Q: What are the two sequences?

A: The target, a bacterial LamG-like jellyroll fold domain-containing protein, is: MPKLPELVARDSGRADYGTRDLRGGFSLDFWIRLKSLSLGQVVLDTRTDNGPGFRVRTTHRGTLAVVLNDGRTENRWDCDVGALEAGKLHHVAIIVDGGPKIITFVIDGKLCDGGEHRQFGWGRFSPHLRGVNGSKRLQVAPSLKGEVRSLRFYSRCLRTSEAIGNFRAGCA

The starting design, a 75-residue minibinder, is: MFILEFAILINGERWPTRAEIFRRNGSVYVKVRFRNEKAVYSMSFRASSLLEDDVLDELGERLEAFQDKMDREAQ

In silico complex, binder last:
């Protein structure tokens, strides 16, 4: 697992006037099929004993969430309810942006917007979260009723158009 | 107004935390509540900037200082 960039803006004392966030994030891009949407499934995991790192898991809402932990704070956000269907192959992009301190999901080329349940499709993580470098290993599908395909890791924020492009390119 | 919800970890204990950021009378204010099993803790302040990035950075520094203080006191 390559080292993840810091999530604190590099020049936080002065505004960077439009380019600050490009350096403080990472993105996960993969195809997934879940046989069920049941809670307790882990898709990606770099955490040790629920400590520092990131984890992608199912939730009680039938969604995927990403958890960000640096040993001092724990933050999480999930995709829109109804974006995932059991048995169907989905494209998932998770974009973690250290500039505005937000987590965004793009599912099957559609930016999550909060749906019927939330005002926004993005969530803000704690501004004092420094990073999510945990274990040196990434576990893929350690407890998953399904499969993960074509995992791509980006040490930057994907633009929504890039996530859409990856979806349109299809599962390799 | 926007809201942040997360947890801070004090001596391994998870403290649910909520920060509210709002504008009033031309200023930006921040109000934070932390909860553990015993009590609710809070802080509030007037941000030194109207720019969102600066407000978030200032909040981050205050959160770090609060957490450092609570970690020391829990020792």
């Amino acid at each position: 697992m390559p080292k993840l960039p810091e999530l604190v803006a590099r020049d936080s004392g002065r505004a960077d006037y439009g380019t600050r966030d490009l350096r403080g994030g990472f993105s996960l891009d993969f195809w997934i099929r879940l046989k069920s949407l049941s809670l307790g499934q882990v898709v990606l995991d770099t955490r040790t004993d629920n400590g520092p790192g990131f984890r992608v898991r199912t939730t009680h809402r039938g969604t995927l969430a990403v958890v960000l932990n640096d040993g001092r704070t724990e933050n999480r956000w999930d995709c829109d309810v109804g974006a995932l269907e059991a048995g169907k192959l989905h494209h998932v992009a998770i974009i973690v942006d250290g500039g505005p301190k937000i987590i965004t999901f793009v599912i099957d080329g559609k930016l999550c917007d909060g749906g019927e349940h939330r005002q926004f499709g993005w969530g803000r993580f704690s501004p004092h979260l420094r990073g999510v470098n945990g274990s040196k290993r990434l576990q893929v599908a350690p407890s998953l009723k399904g499969e993960v395909r074509s995992l791509r890791f980006y040490s930057r924020c994907l633009r929504t158009s890039e996530a859409i492009g990856n979806f349109r390119a299809g599962c390799a | 107004m926007f809201i942040l919800e997360f947890a801070i970890l004090i001596n391994g204990e998870r403290w649910p935390t909520r920060a509210e950021i709002f504008r009033r009378n031309g200023s930006v204010y921040v109000k934070v509540r932390f909860r553990n099993e015993k009590a609710v803790y809070s802080m509030s302040f007037r941000a030194s900037s109207l720019l969102e990035d600066d407000v978030l950075d200032e909040l981050g520094e205050r959160l770090e200082a609060f957490q450092d203080k609570m970690d020391r006191e829990a020792q």

Q: Where do they meet?

A: The binder's first strand pairs with a target strand around Arg72 to Glu74, while its helix lies across the target's loop at Pro127 and His128. Salt bridges surround this patch. All structures here are models, and every effect on binding comes from computation, not experiment.

Q: How does mutating the binder's leucine 4 to phenylalanine, phenylalanine 6 to alanine and aspartate 53 to histidine affect affinity?

A: Predicted affinity falls sharply, and no reliable complex emerges. In the starting design's first strand, Leu4 rests on the target's Arg124 and Pro127, and Phe6 on its Ser126. Asp53, in the helix, pairs with the target's Arg20. Reshaped packing or the missing charge could be responsible.

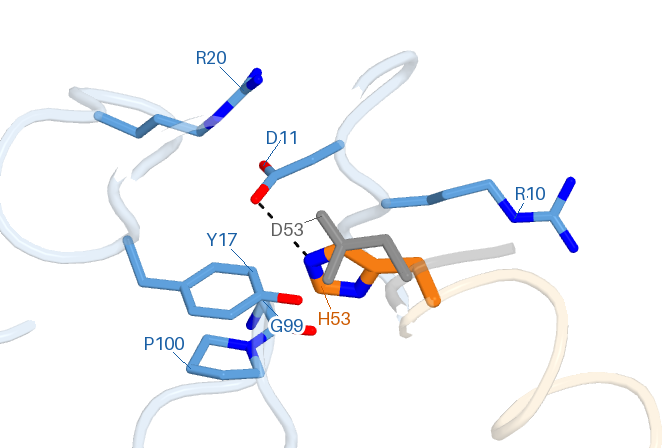
Aspartate 53 to histidine near the target's Arg20 and Pro100, with the old side chain gray, the new one orange and target residues blue. Throughout, dashed lines are the polar contacts of just the one model drawn; the text counts only contacts that most of the models share.

Q: Would glutamate 5 to phenylalanine be preferred over the running best?

A: No, the starting design is predicted to bind far better, and the variant finds no dependable placement. The binder's Glu5, in the first strand, only grazes the target's Arg124, so its contacts do not explain the loss.

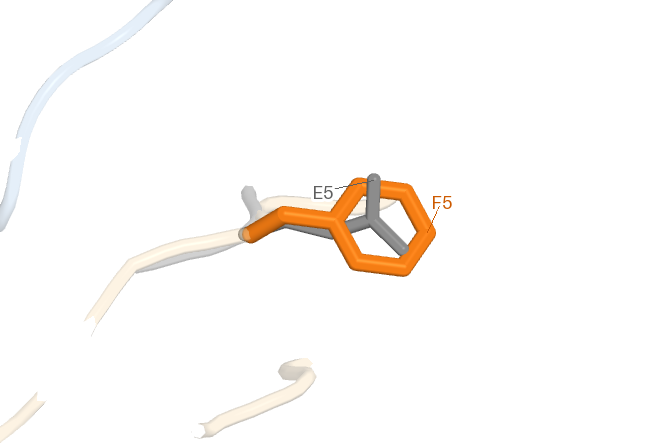
Glutamate 5 to phenylalanine, with no target residue near enough to draw.

Q: Do phenylalanine 6 to tyrosine, aspartate 54 to glutamate and glycine 60 to aspartate reduce the binder's hold?

A: Yes, the predicted hold is greatly reduced, leaving the pose uncertain. Position 6 adds a hydroxyl to the ring that meets the target's Ser126. In the helix, Asp54 merely brushes the target's Ser12, and Gly60 its Pro127 and His128. Aspartate might crowd that loop, but no mutation is isolated.

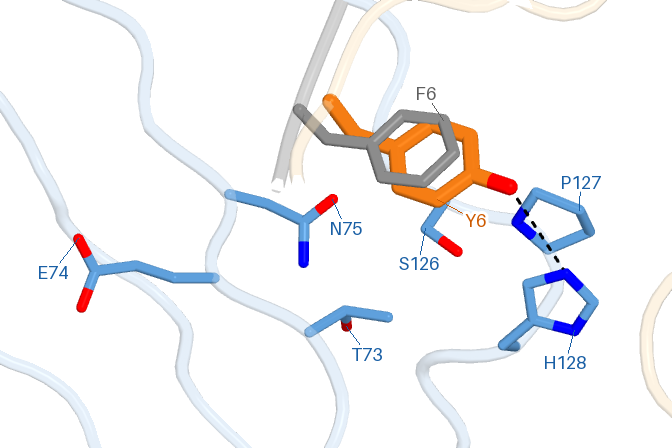
Phenylalanine 6 to tyrosine near the target's Thr73, Asn75 and Ser126.

Q: Do arginine 14 to tyrosine, leucine 63 to phenylalanine and glutamate 64 to tryptophan strengthen binding?

A: No, predicted binding gets much weaker, with no trustworthy pose. The binder's Arg14, on the second strand, pairs with the target's Glu74, though close to its like-charged Arg76. In the helix, Leu63 covers the target's Pro127 and His128, and Glu64 pairs with its Arg130. The variant gives up both salt bridges and adds bulky rings, either of which may hurt.

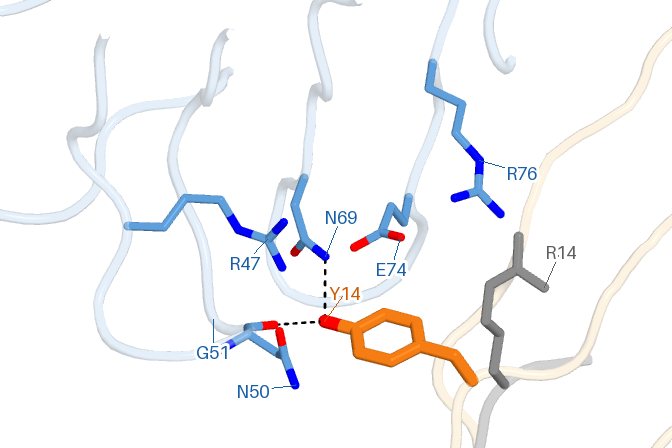
Arginine 14 to tyrosine near the target's Glu74 and Arg76.

Q: What is the expected effect of leucine 56 to serine?

A: It is expected to diminish binding greatly, and the binder no longer docks convincingly. The helix's Leu56 lies against the target's Arg124 and Pro127. Small, polar serine probably cannot replace that hydrophobic contact.

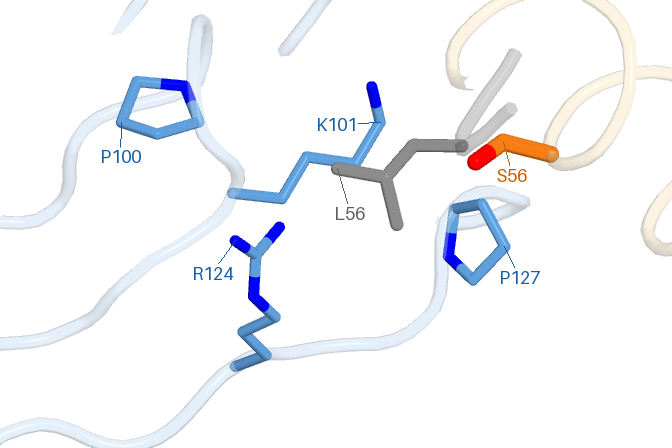
Leucine 56 to serine near the target's Arg124 and Pro127.

Q: How does phenylalanine 6 to threonine affect recognition?

A: Predicted recognition suffers badly, with no settled pose. Threonine generally suits strands but lacks the broad ring that meets the target's Ser126. With alanine and tyrosine also in losing variants, phenylalanine's particular size and nonpolar character seem to matter.

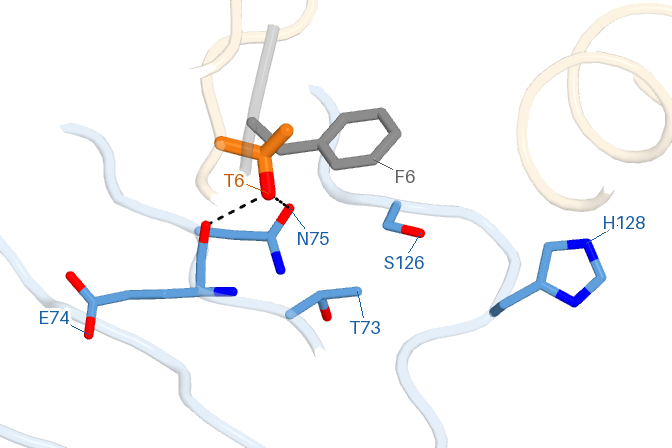
Phenylalanine 6 to threonine near the target's Thr73, Asn75 and Ser126.

Q: What happens to affinity with leucine 4 to glutamate, glutamate 52 to lysine and glutamate 64 to alanine?

A: Computed affinity drops steeply, and the complex is unresolved. The variant puts charge where the binder's Leu4 meets the target's Pro127, turns the helix's salt bridge to target Arg124 into a possible repulsion, and removes the partner of target Arg130. Their separate costs are unknown.

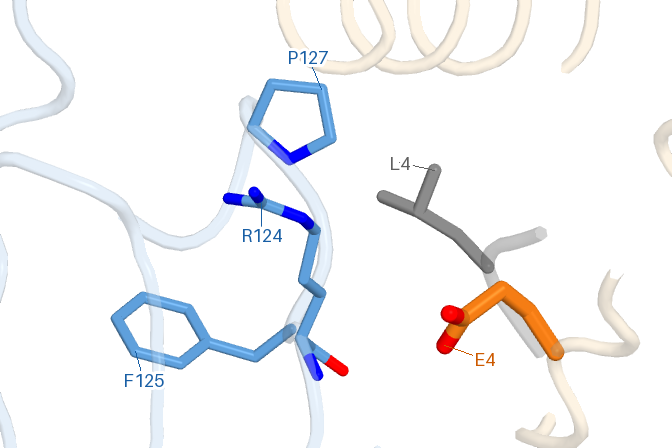
Leucine 4 to glutamate near the target's Arg124, Phe125 and Pro127.

Q: Would a variant with leucine 4 to aspartate, leucine 9 to threonine and glutamine 67 to glutamate be preferred?

A: No, the running best is predicted to bind much better, and the variant lacks a credible pose. The binder's Leu9 sits against the target's Gly71 and Arg72, pairing backbones with the latter. The helix's Gln67 hydrogen-bonds to the target's His128 and Arg72 backbone. Losing both leucines may strip away too much nonpolar surface, and glutamate cannot donate hydrogen bonds as glutamine does.

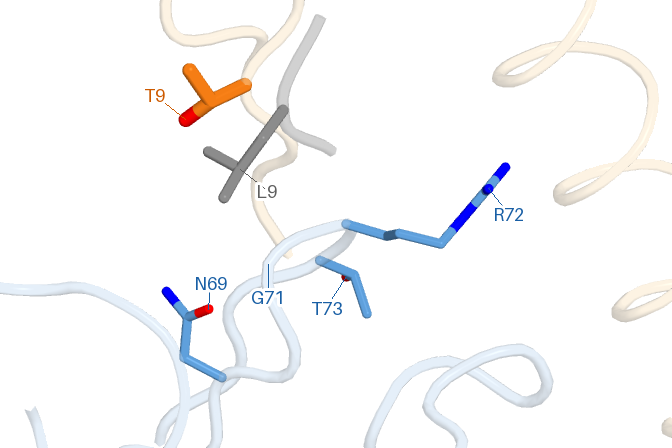
Leucine 9 to threonine, overlaid on the earlier pose, near the target's Gly71 and Arg72.

Q: Do leucine 56 to methionine, aspartate 57 to valine and glutamate 64 to leucine loosen the hold?

A: Yes, the modelled hold is far looser and the placement unreliable. Methionine stays hydrophobic but changes the shape facing the target's Arg124 and Pro127. The helix also loses two acids: Asp57, which skims the target's Ser12 and Lys101, and Glu64. That may suit this basic surface poorly.

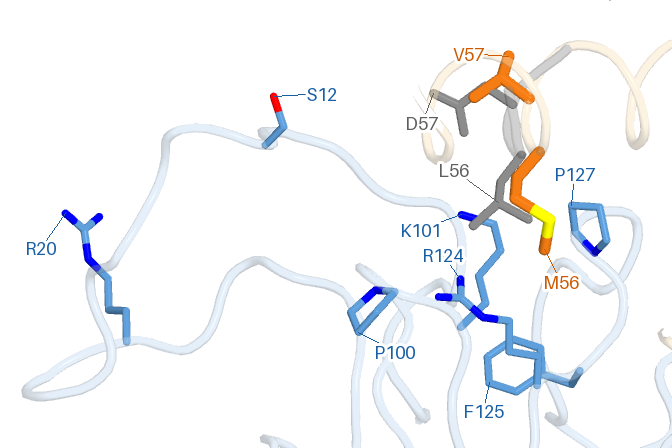
Leucine 56 to methionine and aspartate 57 to valine near the target's Lys101, Arg124 and Pro127.

Q: Does aspartate 57 to glutamate strengthen binding?

A: No, predicted binding gets weaker. The longer side chain rests on the target's Ala9 without forming a salt bridge, and the binder's Ala7 loses a backbone hydrogen bond to the target's Thr73. In this setting, the extra reach apparently buys little.

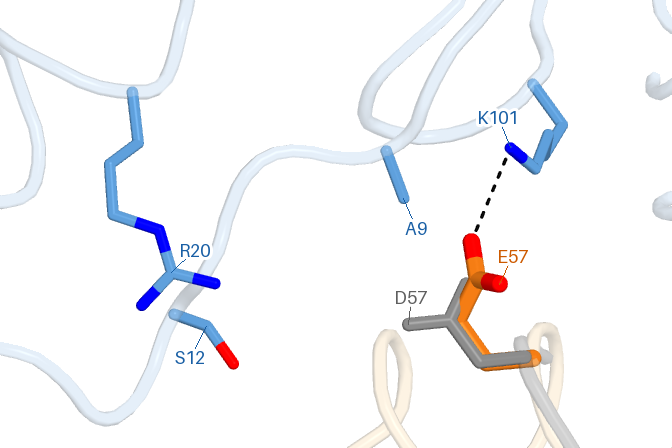
Aspartate 57 to glutamate near the target's Ala9, Ser12 and Lys101.

Q: What effect is expected from phenylalanine 2 to tyrosine?

A: It is expected to diminish binding. Either ring, at the start of the first strand, lies on the target's Arg124, so the hydroxyl adds no evident contact. The binder's Gln67 gains a hydrogen bond to target Arg72, while its Ala7 loses the one to target Thr73. These shifts leave the cause unclear.

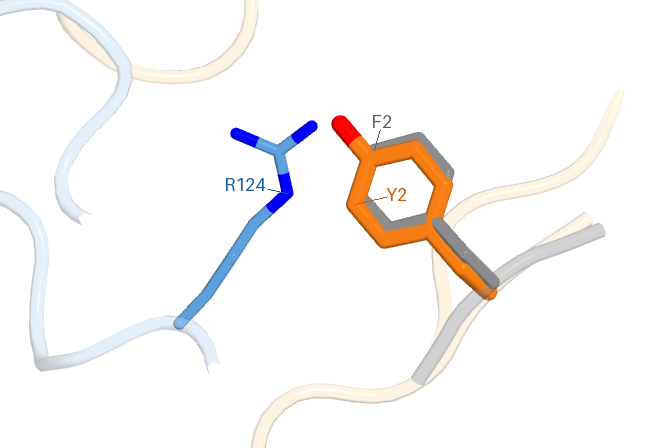
Phenylalanine 2 to tyrosine beside the target's Arg124.

Q: What does leucine 63 to valine do to recognition?

A: Modelled recognition suffers severely, and no firm pose remains. Valine is shorter and less comfortable in a helix, so it probably fits the target's Pro127 and His128 less well than leucine.

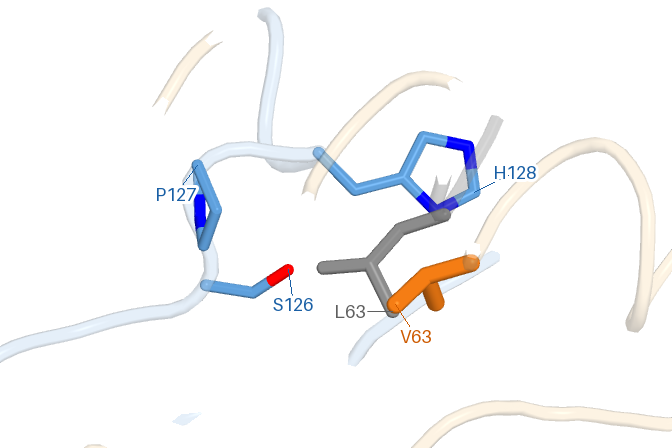
Leucine 63 to valine near the target's Pro127 and His128.

Q: How does affinity respond to alanine 7 to glycine, leucine 56 to phenylalanine and glutamate 64 to lysine?

A: Predicted affinity decreases greatly, with the docking in doubt. The binder's Ala7 backbone bonds to the target's Thr73 and Glu74, a pairing that flexible glycine may loosen. Phenylalanine could crowd the target's Pro127, and lysine could repel its Arg130.

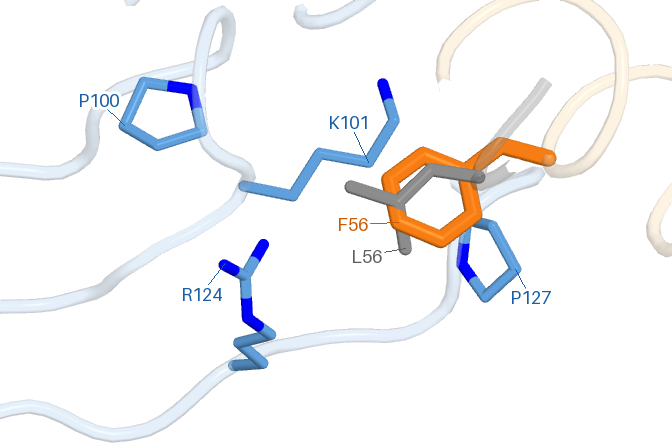
Leucine 56 to phenylalanine near the target's Pro100, Arg124 and Pro127.

Q: Would asparagine 25 to aspartate, glutamate 61 to arginine and glutamine 67 to leucine together be preferred?

A: Yes, this variant is predicted to bind better and becomes the running best. Neither position 25, in a loop, nor 61, in the helix, steadily contacts the target before or after. Leu67 gives up glutamine's side-chain hydrogen bonds but packs against the target's Arg72 and His128, and its backbone bonds to that arginine.

The binder's Phe6 now also meets target Thr73 and Asn75, and its Glu64 trades the bridge to target Arg130 for contact with His128. The binder's Leu4 leaves target Pro127, and its Ala7 loses the bond to target Thr73, so that bond appears dispensable. Better nonpolar packing is a plausible reason for the gain, though Leu67 cannot be credited alone.

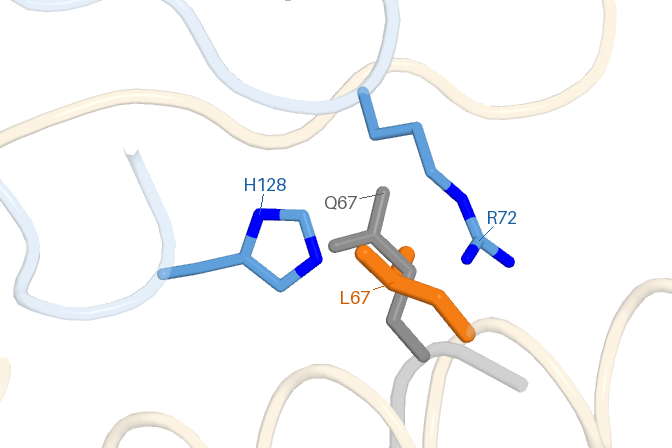
Glutamine 67 to leucine beside the target's Arg72 and His128.

Q: Does leucine 59 to tyrosine reduce the hold?

A: Yes, the predicted hold is much reduced, without a believable pose. The helix's Leu59 sits on the target's Pro127, where a larger, hydroxyl-bearing ring may not fit.

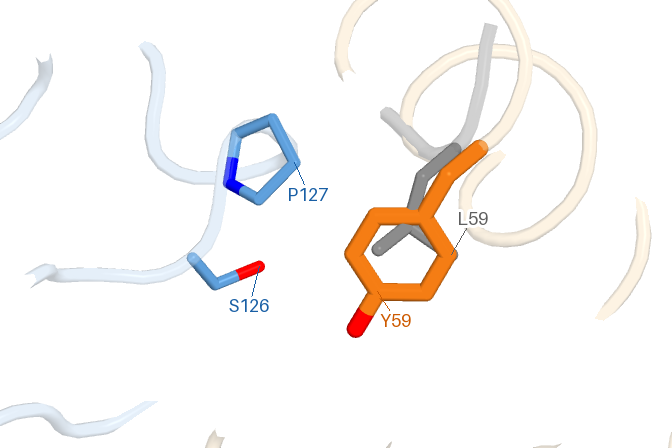
Leucine 59 to tyrosine near the target's Ser126 and Pro127.

Q: Does aspartate 57 to glutamate strengthen the current running best?

A: Yes, it strengthens predicted binding and is carried forward. Aspartate hardly reaches the target's Lys101, whereas glutamate forms a salt bridge with it. The binder's Leu56 shifts from target Arg124 to Pro127, and its Leu9 leaves target Gly71. The same mutation lost on the starting design, so the intervening changes presumably position the helix to use the extra length.

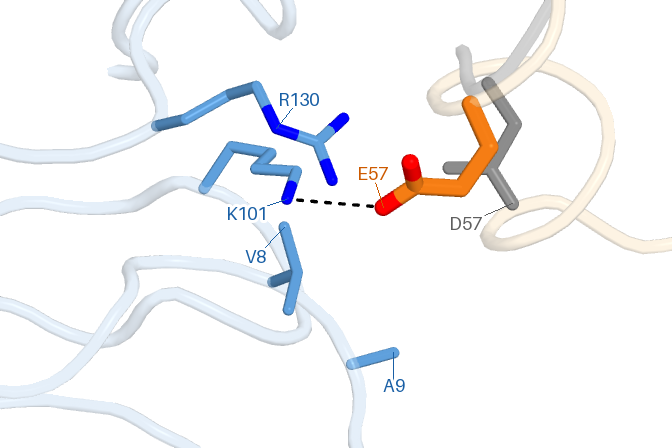
Aspartate 57 to glutamate near the target's Ala9 and Lys101.

Q: What is expected from glutamate 64 to aspartate?

A: Binding is expected to diminish greatly, with no clear pose. The binder's Glu64 now leans on the target's His128. Aspartate keeps the charge but is shorter and less helix-friendly, suggesting that charge alone is not enough.

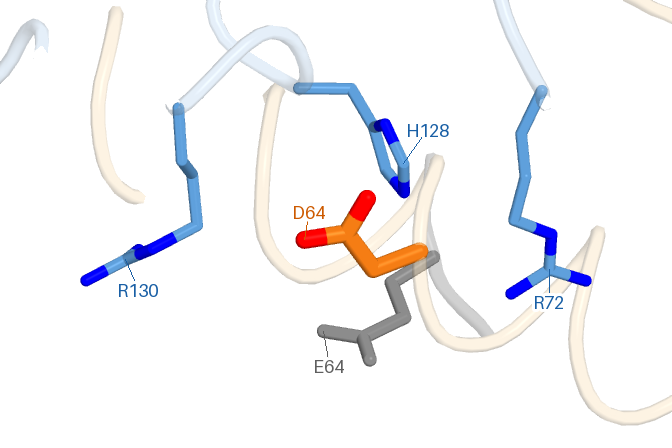
Glutamate 64 to aspartate, overlaid on the earlier pose, near the target's His128 and Arg130.

Q: How do methionine 43 to phenylalanine, glutamate 52 to leucine and glycine 60 to alanine affect recognition?

A: Predicted recognition suffers heavily, and the arrangement is uncertain. The binder's Met43, on the fourth strand, has no lasting target contact. Leucine removes the salt bridge to target Arg124, and alanine adds a methyl beside target Pro127 and His128. Any of the three could contribute.

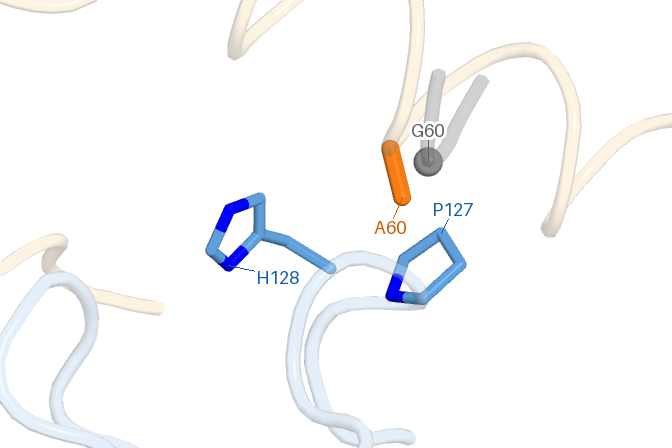
Glycine 60 to alanine, overlaid on the earlier pose, near the target's Pro127 and His128.

Q: Which design is best overall?

A: The one with asparagine 25 to aspartate, aspartate 57 to glutamate, glutamate 61 to arginine and glutamine 67 to leucine. It has a confidently modelled interface and is predicted to bind far better than the start.

Its sequence is: MFILEFAILINGERWPTRAEIFRRDGSVYVKVRFRNEKAVYSMSFRASSLLEDDVLEELGRRLEAFLDKMDREAQ

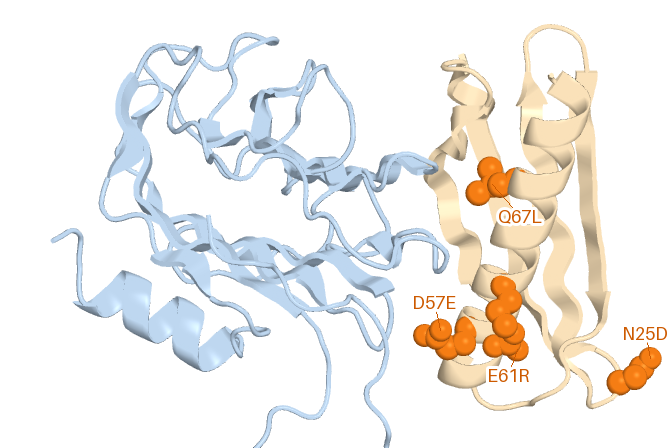
The final complex, with the target pale blue, the binder pale orange and the mutated side chains as orange spheres.

Q: What does this target want from a binder?

A: The predictions favor a strand that pairs backbones with the target's Arg72 and Glu74 through binder positions 9 and 7, and carries nonpolar Phe2, Leu4 and Phe6. In the helix they favor leucines at 56, 59, 63 and 67, covering the target's Pro100, Pro127, His128 and Arg72, with full-length Glu64 against its His128.

Around this core, the favored design has complementary charges: binder Glu52 to target Arg124, Glu57 to Lys101, Asp68 and Asp71 to Arg72, and Arg14 to Glu74. Glu57 helps only alongside the other retained mutations.

The predictions argue against shrinking Phe6, Leu56, Leu63 or Glu64, and against tyrosine at 2 or 59 or phenylalanine at 5. Charge at 4, a side chain at 60 and loss of the acid at 52 also look risky, though these appear only in combinations.